# A helical minibinder against a TACK group eL8/eL30/eS12/Gadd45 domain protein

The binder covers a surface formed by an N-terminal loop of the target, the start of the following helix and neighboring loops, where aromatic and aliphatic side chains lie among polar and basic ones. The target is a ribosomal protein eL8/eL30/eS12/Gadd45 domain-containing protein from the TACK group, and the sequence shown may be a single domain of it.

Target: MYIWRWVNITDIKKIESNLPIIYKTGKVLIGFNNVKWALSNEQDKIKAILLARNIPEEHEEEIMKLVKSINREIPVIKLTKTNIEIGDLCGRPHSISTLVIYDIGSAPISEDIFYG

Starting 93-residue binder: MSELEKEADKAINKANKVLDKFMKLMNSGNPSKKELEKMKREIEKIMKLVEKMIKKVEKYDDLDMKLYLETLKEIYGKFKKMIKELDKKIAQQ

The predicted pose of the binder on its target:
């Protein structure tokens, strides 16, 4: 049984428009292996996990498996942007297929947005 | 298009509320047959709303509408599974 809610597309786009600020001023960990590590080791600190639209199916399945094994609800949001576009939003020269948010920093949004 | 997006967002928000009720019922430990049947009727109602939204959204080919369609189809499929789970519990009564 899924324990997370569906975030509507309007709110996903609002998350994306704020991702540059979240990355610059908040606390974010990027990369598939790092997100898996965070789920195993820092699950209580995680506010949300963001996935690129084009994340490989097997990577998405691994992340969802780990999330489902955890005693708390952790929002997982599949973005509208590709891994290349997410890298651009974060100001990075490489693609980003997954990231974990620990802190949204100065972004003018509520963390409730991650819950739909 | 903006009005259609608002309607789809509203349907998704309503689906989340129905999901919350279902999760509370199933985590309560011992739901009655009456409660299970009421939950089933609520899920069937939202499934009709979601199906109606799918039909409206699928007419469009732009990226945003394709994303709404994907989400709405996922919602429909999950609720169908929840109906099966409810039917099992009702039969066990």

Binder helix 1 runs along target R5, W6 and N8, while helix 3 meets target W6, I9, T10, K13, R53 and T80. All structures are models, and each gain, loss or preservation of binding is assessed by computation, not experiment. Every variant is made from the running best and compared with it, and all mutations are in the binder.

## The N-terminal loop and its margins

D9E is predicted to be neutral. Like the aspartate, the glutamate in helix 1 lies against target N8 and hydrogen-bonds to T10, so the site appears to accommodate a longer carboxylate without benefit. The starting design remains the running best.

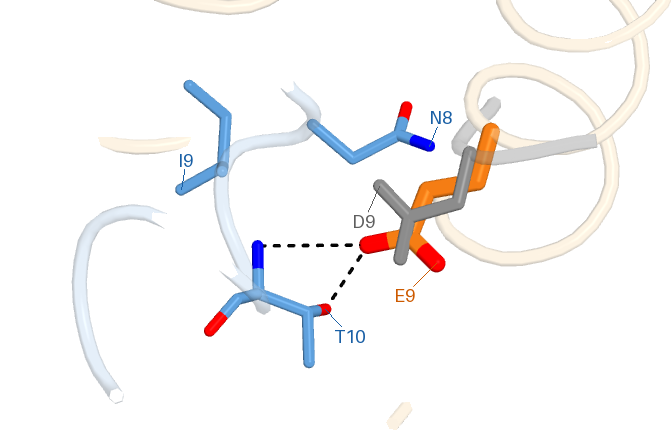
D9E beside target N8, I9 and T10, with the old side chain in gray, the new one in orange and target residues in blue. In every panel, a dashed line is a polar contact in that particular model; the discussion ignores those that don't recur across predictions.

The combination of I12L, N16Q and D64Q ranks far worse. Originally, binder I12 rests on target W6 and N8, binder N16 touches target R5 and hydrogen-bonds to the W6 backbone, and binder D64 forms a salt bridge with target K13. The variant has no reliable binding pose. Altered branching, a longer amide and a lost charge could each contribute.

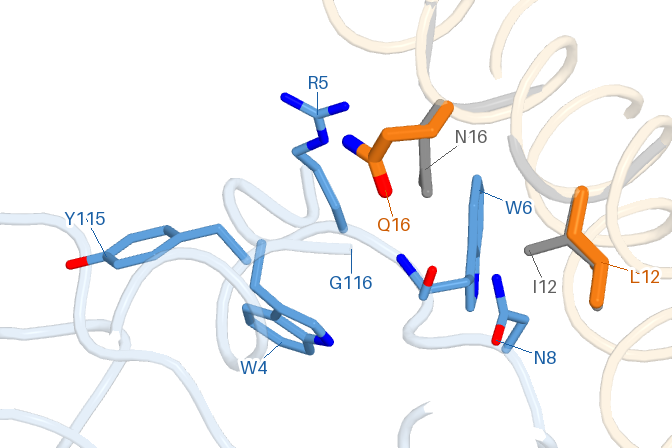
I12L and N16Q near target R5, W6 and N8, with the variant superposed on the earlier design's pose.

With T71D, predicted affinity falls sharply. The threonine in helix 3 lies against target W6, whereas the aspartate variant cannot be placed with confidence. A carboxylate is costly to strip of water and is probably a poor substitute for threonine's methyl group beside an indole ring.

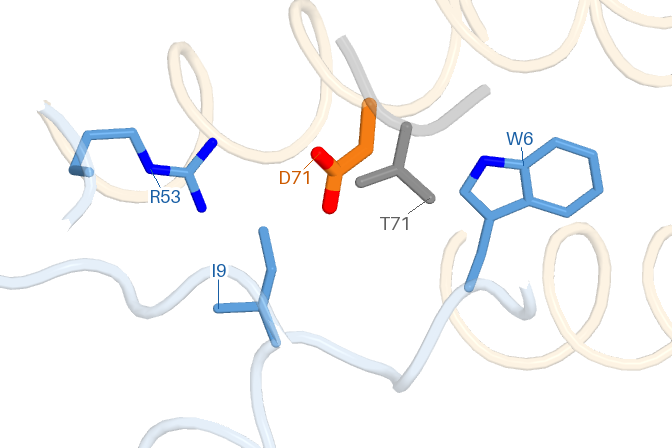
T71D with target W6, I9 and R53.

Together, D9Y, L19F and E85L are computed to be unfavorable. They replace the binder aspartate that bonds to target T10, the leucine lying on target R5 and W6, and a glutamate that grazes target M1. The resulting pose is uncertain, and the loss cannot be assigned to any one mutation.

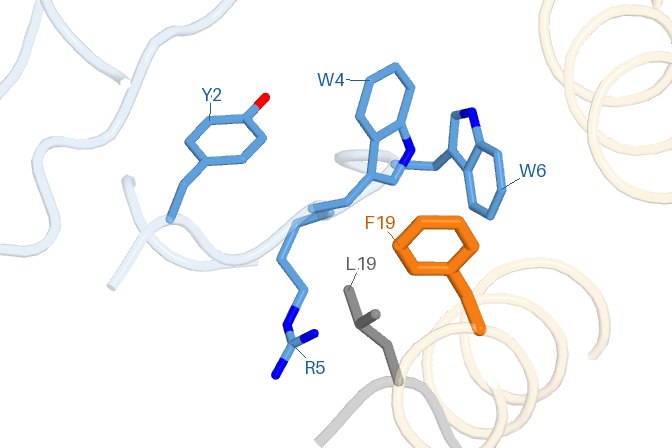
L19F near target Y2, W4, R5 and W6.

E85D ranks about level with the running best and is not retained. The shorter acid in helix 3 gives up the faint contact with target M1, and binder M23 also leaves target I3. These peripheral contacts seem to contribute little.

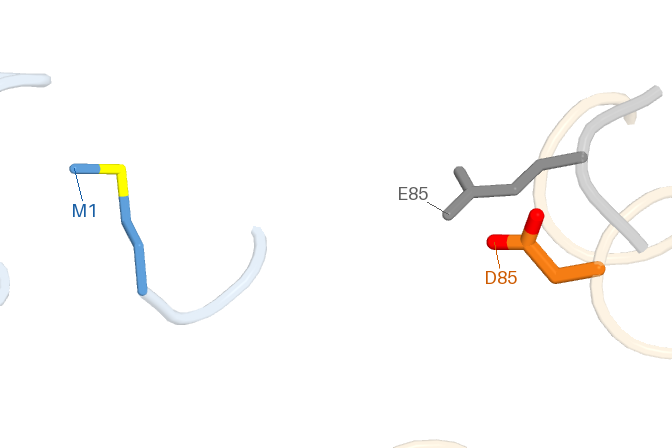
E85D and target M1.

A variant carrying D9E, L19F and E70H is predicted to be strongly deleterious. No dependable pose emerges. D9E was neutral alone, which directs suspicion toward the bulkier ring next to target R5 and W6, or toward removal of binder E70, the salt-bridge partner of target R53. This variant does not separate the two.

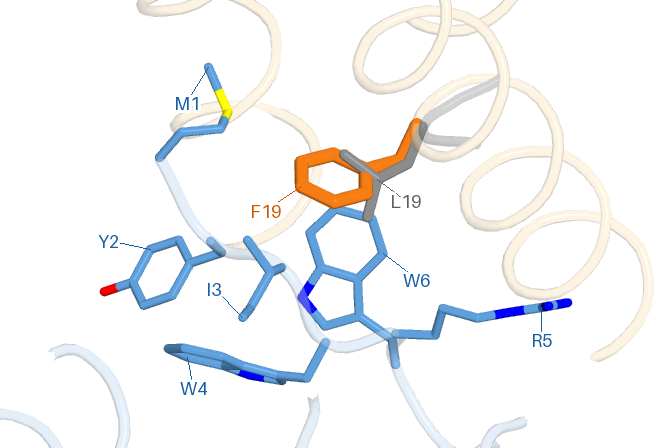
L19F beside target M1 through W6, with the variant overlaid on the earlier design's pose.

## Around target W6 and I9

Predicted affinity drops steeply with N16T. The asparagine in helix 1 contacts target R5 and hydrogen-bonds to the backbone of W6, but the threonine variant lacks a well-defined pose. Shorter and β-branched, threonine may be unable to reach that backbone. Glutamine here was also part of a much poorer variant, consistent with a need for asparagine's particular geometry.

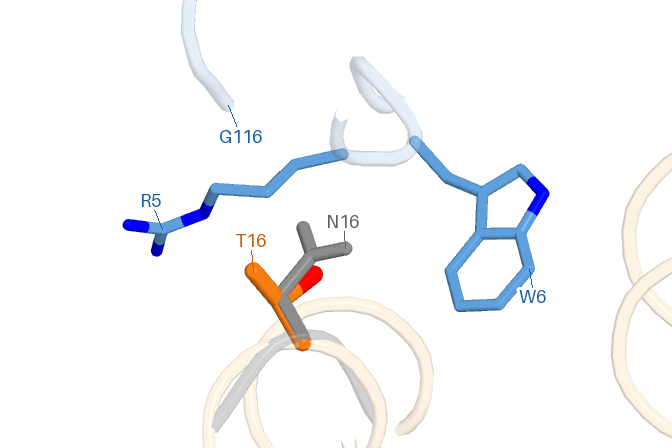
N16T with target R5, W6 and G116, shown on the earlier design's pose.

A15E ranks far below the running best. The alanine's methyl group sits directly against target W6, and with glutamate the binder's placement becomes uncertain. The likely difficulty is fitting a long, charged side chain where helix 1 closely approaches the ring.

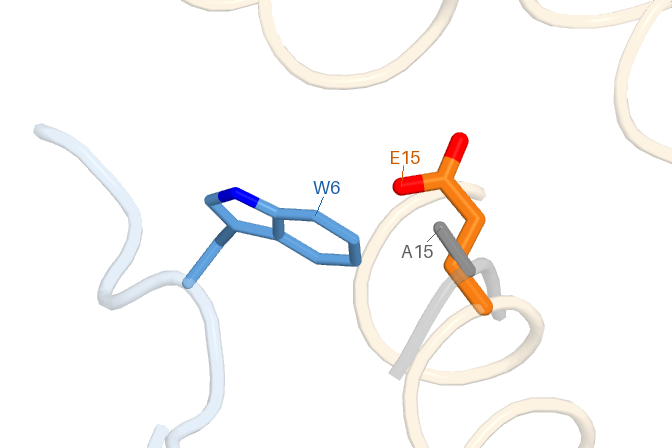
A15E and target W6, with the variant superposed on the earlier design's pose.

The set I12V, E74Y and K78W is computed to be highly unfavorable. All three binder positions border target W6: I12 and K78 lie against it, and E74 only brushes it. Trimming one side chain while adding two large aromatics may spoil the fit around the indole, although no trustworthy pose is available to show this and the effects are not isolated.

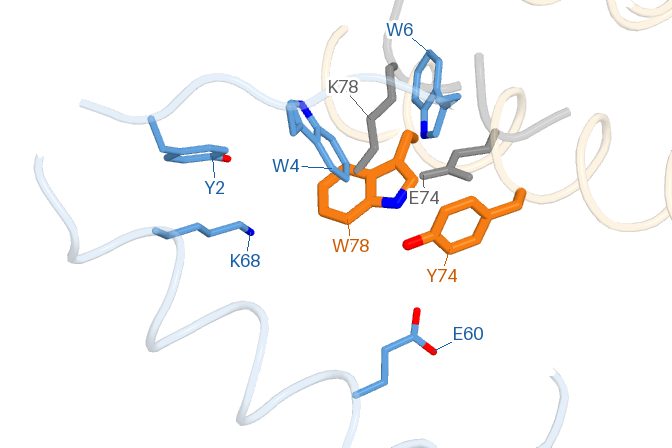
E74Y and K78W with target Y2, W4, W6, E60 and K68.

L67D is predicted to be severely deleterious. The leucine in helix 3 spans target I9, R53 and T80, whereas the aspartate variant finds no convincing pose. Although an acid might seem suited to a nearby arginine, the result suggests that this site chiefly needs nonpolar packing.

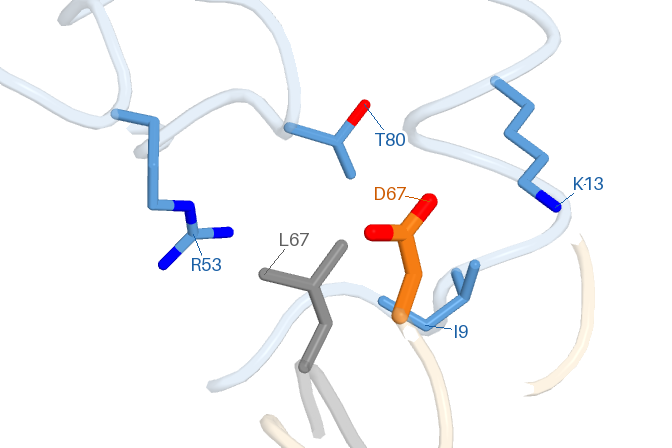
L67D among target I9, K13, R53 and T80.

I75K also ranks far worse. Binder I75 supplies a hydrocarbon surface to target W6, and the lysine variant is not reliably docked. Lysine can pair favorably with aromatic rings, but here it probably trades a compact hydrophobic contact for a partly buried charge.

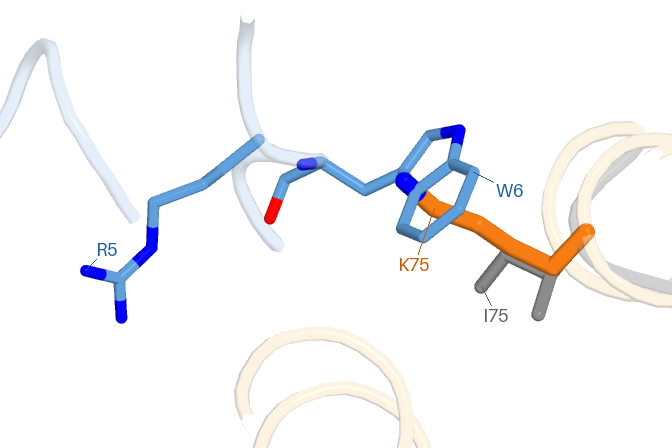
I75K near target R5 and W6, overlaid on the earlier design's pose.

L19F on its own causes a large fall in predicted affinity. The leucine nestles against target R5 and W6, while the phenylalanine leaves the pose unresolved, perhaps because its rigid ring does not fit there. This mutation could therefore account for the losses in both earlier combinations containing it, though their other mutations are not thereby cleared.

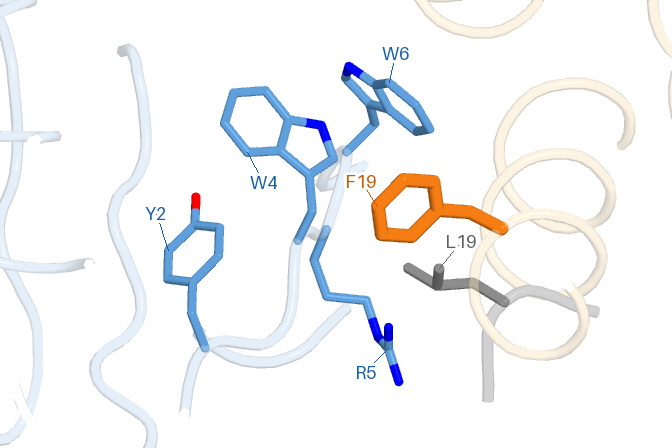
L19F with target Y2, W4, R5 and W6.

## The start of the target helix and the adjoining loops

Y68L ranks better and becomes the running best. The tyrosine in helix 3 contacts target I9 and hydrogen-bonds to T10, and the leucine keeps only the I9 contact. Elsewhere, binder D9 gains a hydrogen bond to the target T10 backbone, and binder E5 now touches target I9 and forms a salt bridge with K13, while binder L67 loses contact with target I9. The smaller side chain may let helix 1 settle closer, outweighing the lost bond.

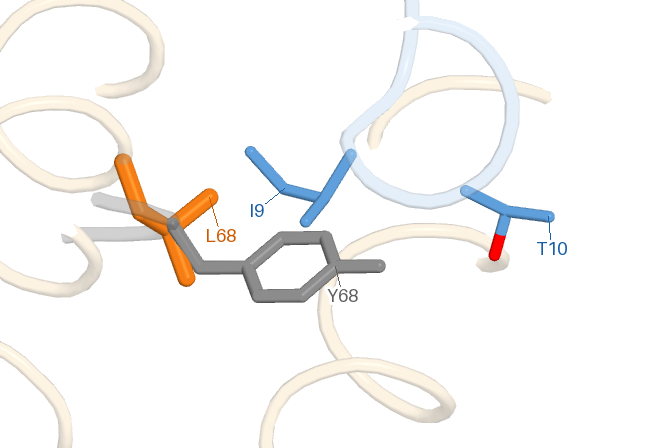
Y68L beside target I9 and T10.

On this background, D9N is computed to be unfavorable. The aspartate lies against target N8 and I9 and hydrogen-bonds to the backbones of I9 and T10 as well as the T10 side chain. Asparagine loses the T10 backbone bond and the packing against I9, and binder E5 also slips off target I9. A carboxylate is well suited to the exposed backbone NH groups at the start of a helix, which may explain why glutamate was tolerated earlier while the neutral amide does less well.

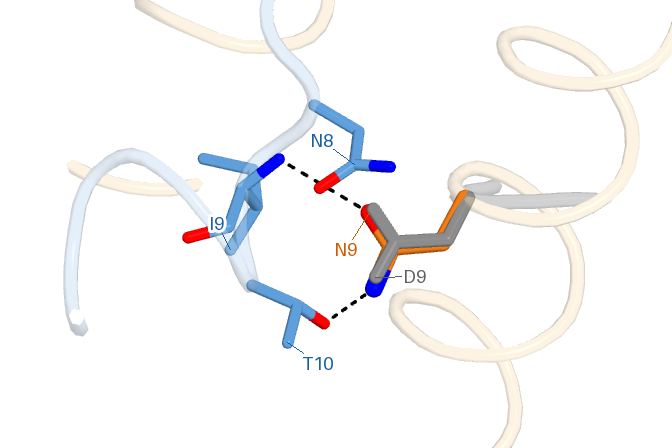
D9N with target N8, I9 and T10.

Predicted affinity rises with A15S, D64I and K81I, and all three are carried forward. Binder S15 still contacts target W6, suggesting room for a small side chain, and binder position 81 has no persistent target contact before or after. Binder D64 by now only skims target T80, whereas isoleucine rests firmly against it. Binder M1 and L67 gain contact with target I9, while binder E5 loses it and L67 leaves target T80. Added nonpolar packing at position 64 is a plausible explanation, but no variant isolates it.

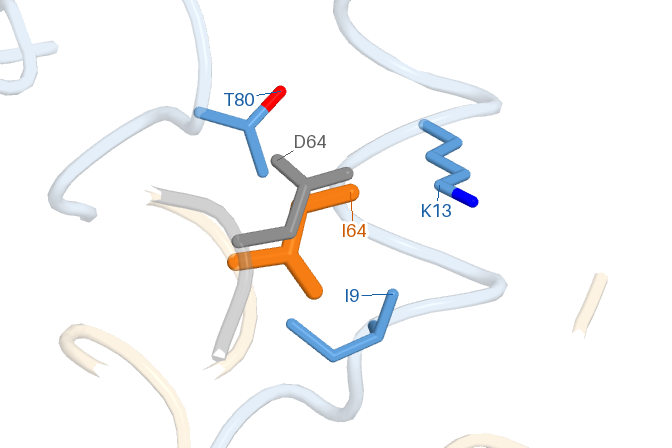
D64I near target I9, K13 and T80.

L68F is predicted to be deleterious and is not kept. Both side chains contact target I9, but a salt bridge between binder E70 and target K78 disappears. The local contacts do not explain the loss, although leucine's advantage over both tyrosine and phenylalanine suggests that an aromatic ring is too bulky here.

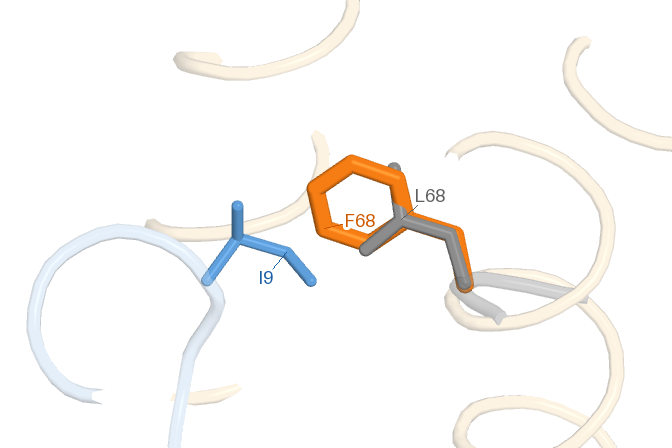
L68F and target I9.

L67I is predicted to be beneficial and becomes the running best. The leucine touches target I9, R53 and K78, while isoleucine keeps I9 and R53 and exchanges K78 for T80. The gain comes despite the loss of contacts from binder M1 to target I9, binder L63 to target R53, and binder E70 to target K78. The β-branched shape may fit this patch better while preserving the hydrophobicity that aspartate lacked.

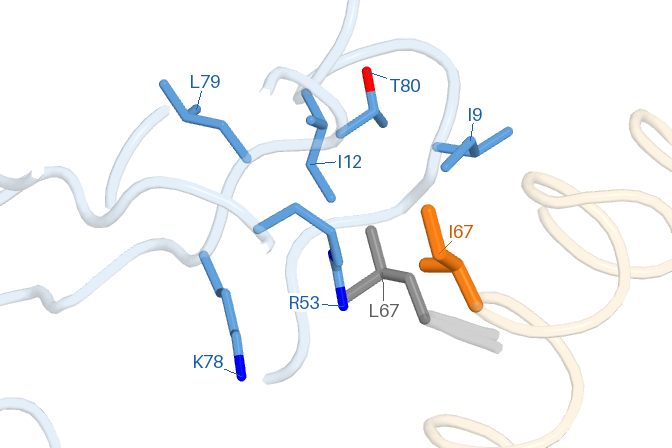
L67I surrounded by target I9, I12, R53, K78, L79 and T80.

## The interface as a whole

The best design overall carries A15S, D64I, L67I, Y68L and K81I. It ranks far better than the starting design, and its interface is predicted with confidence.

Final binder: MSELEKEADKAINKSNKVLDKFMKLMNSGNPSKKELEKMKREIEKIMKLVEKMIKKVEKYDDLIMKILLETLKEIYGKFKIMIKELDKKIAQQ

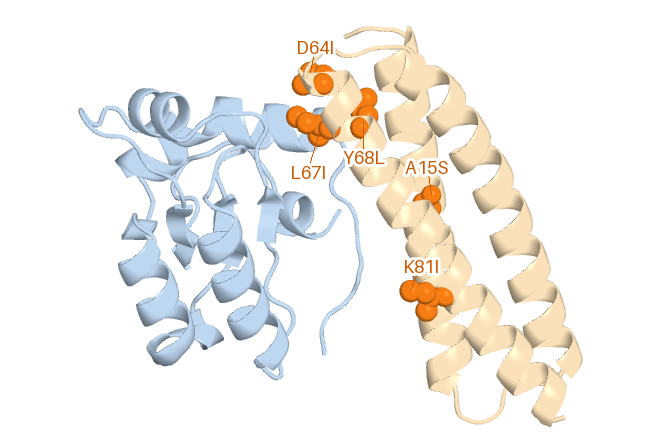
The final complex, with the target in pale blue, the binder in pale orange and side chains that differ from the start as orange spheres.

The predictions favor a close, largely nonpolar fit around target W6, provided by binder I12, L19, T71, I75 and K78, with a small residue at binder position 15. Around target I9, R53 and T80, they favor branched aliphatic side chains: isoleucine at binder position 67, leucine at 68 and, less certainly, isoleucine at 64.

The favored polar anchors are binder N16, bonded to the target W6 backbone, and a carboxylate at binder position 9 facing target I9 and T10. Binder N13 also hydrogen-bonds to target N8, and binder E5 and D20 pair with target K13 and R5, though none of these was varied. The predictions argue against charges at binder positions 15, 67, 71 and 75, aromatic rings at 19 and 68, and changes that weaken the hydrogen bonds to the target backbone.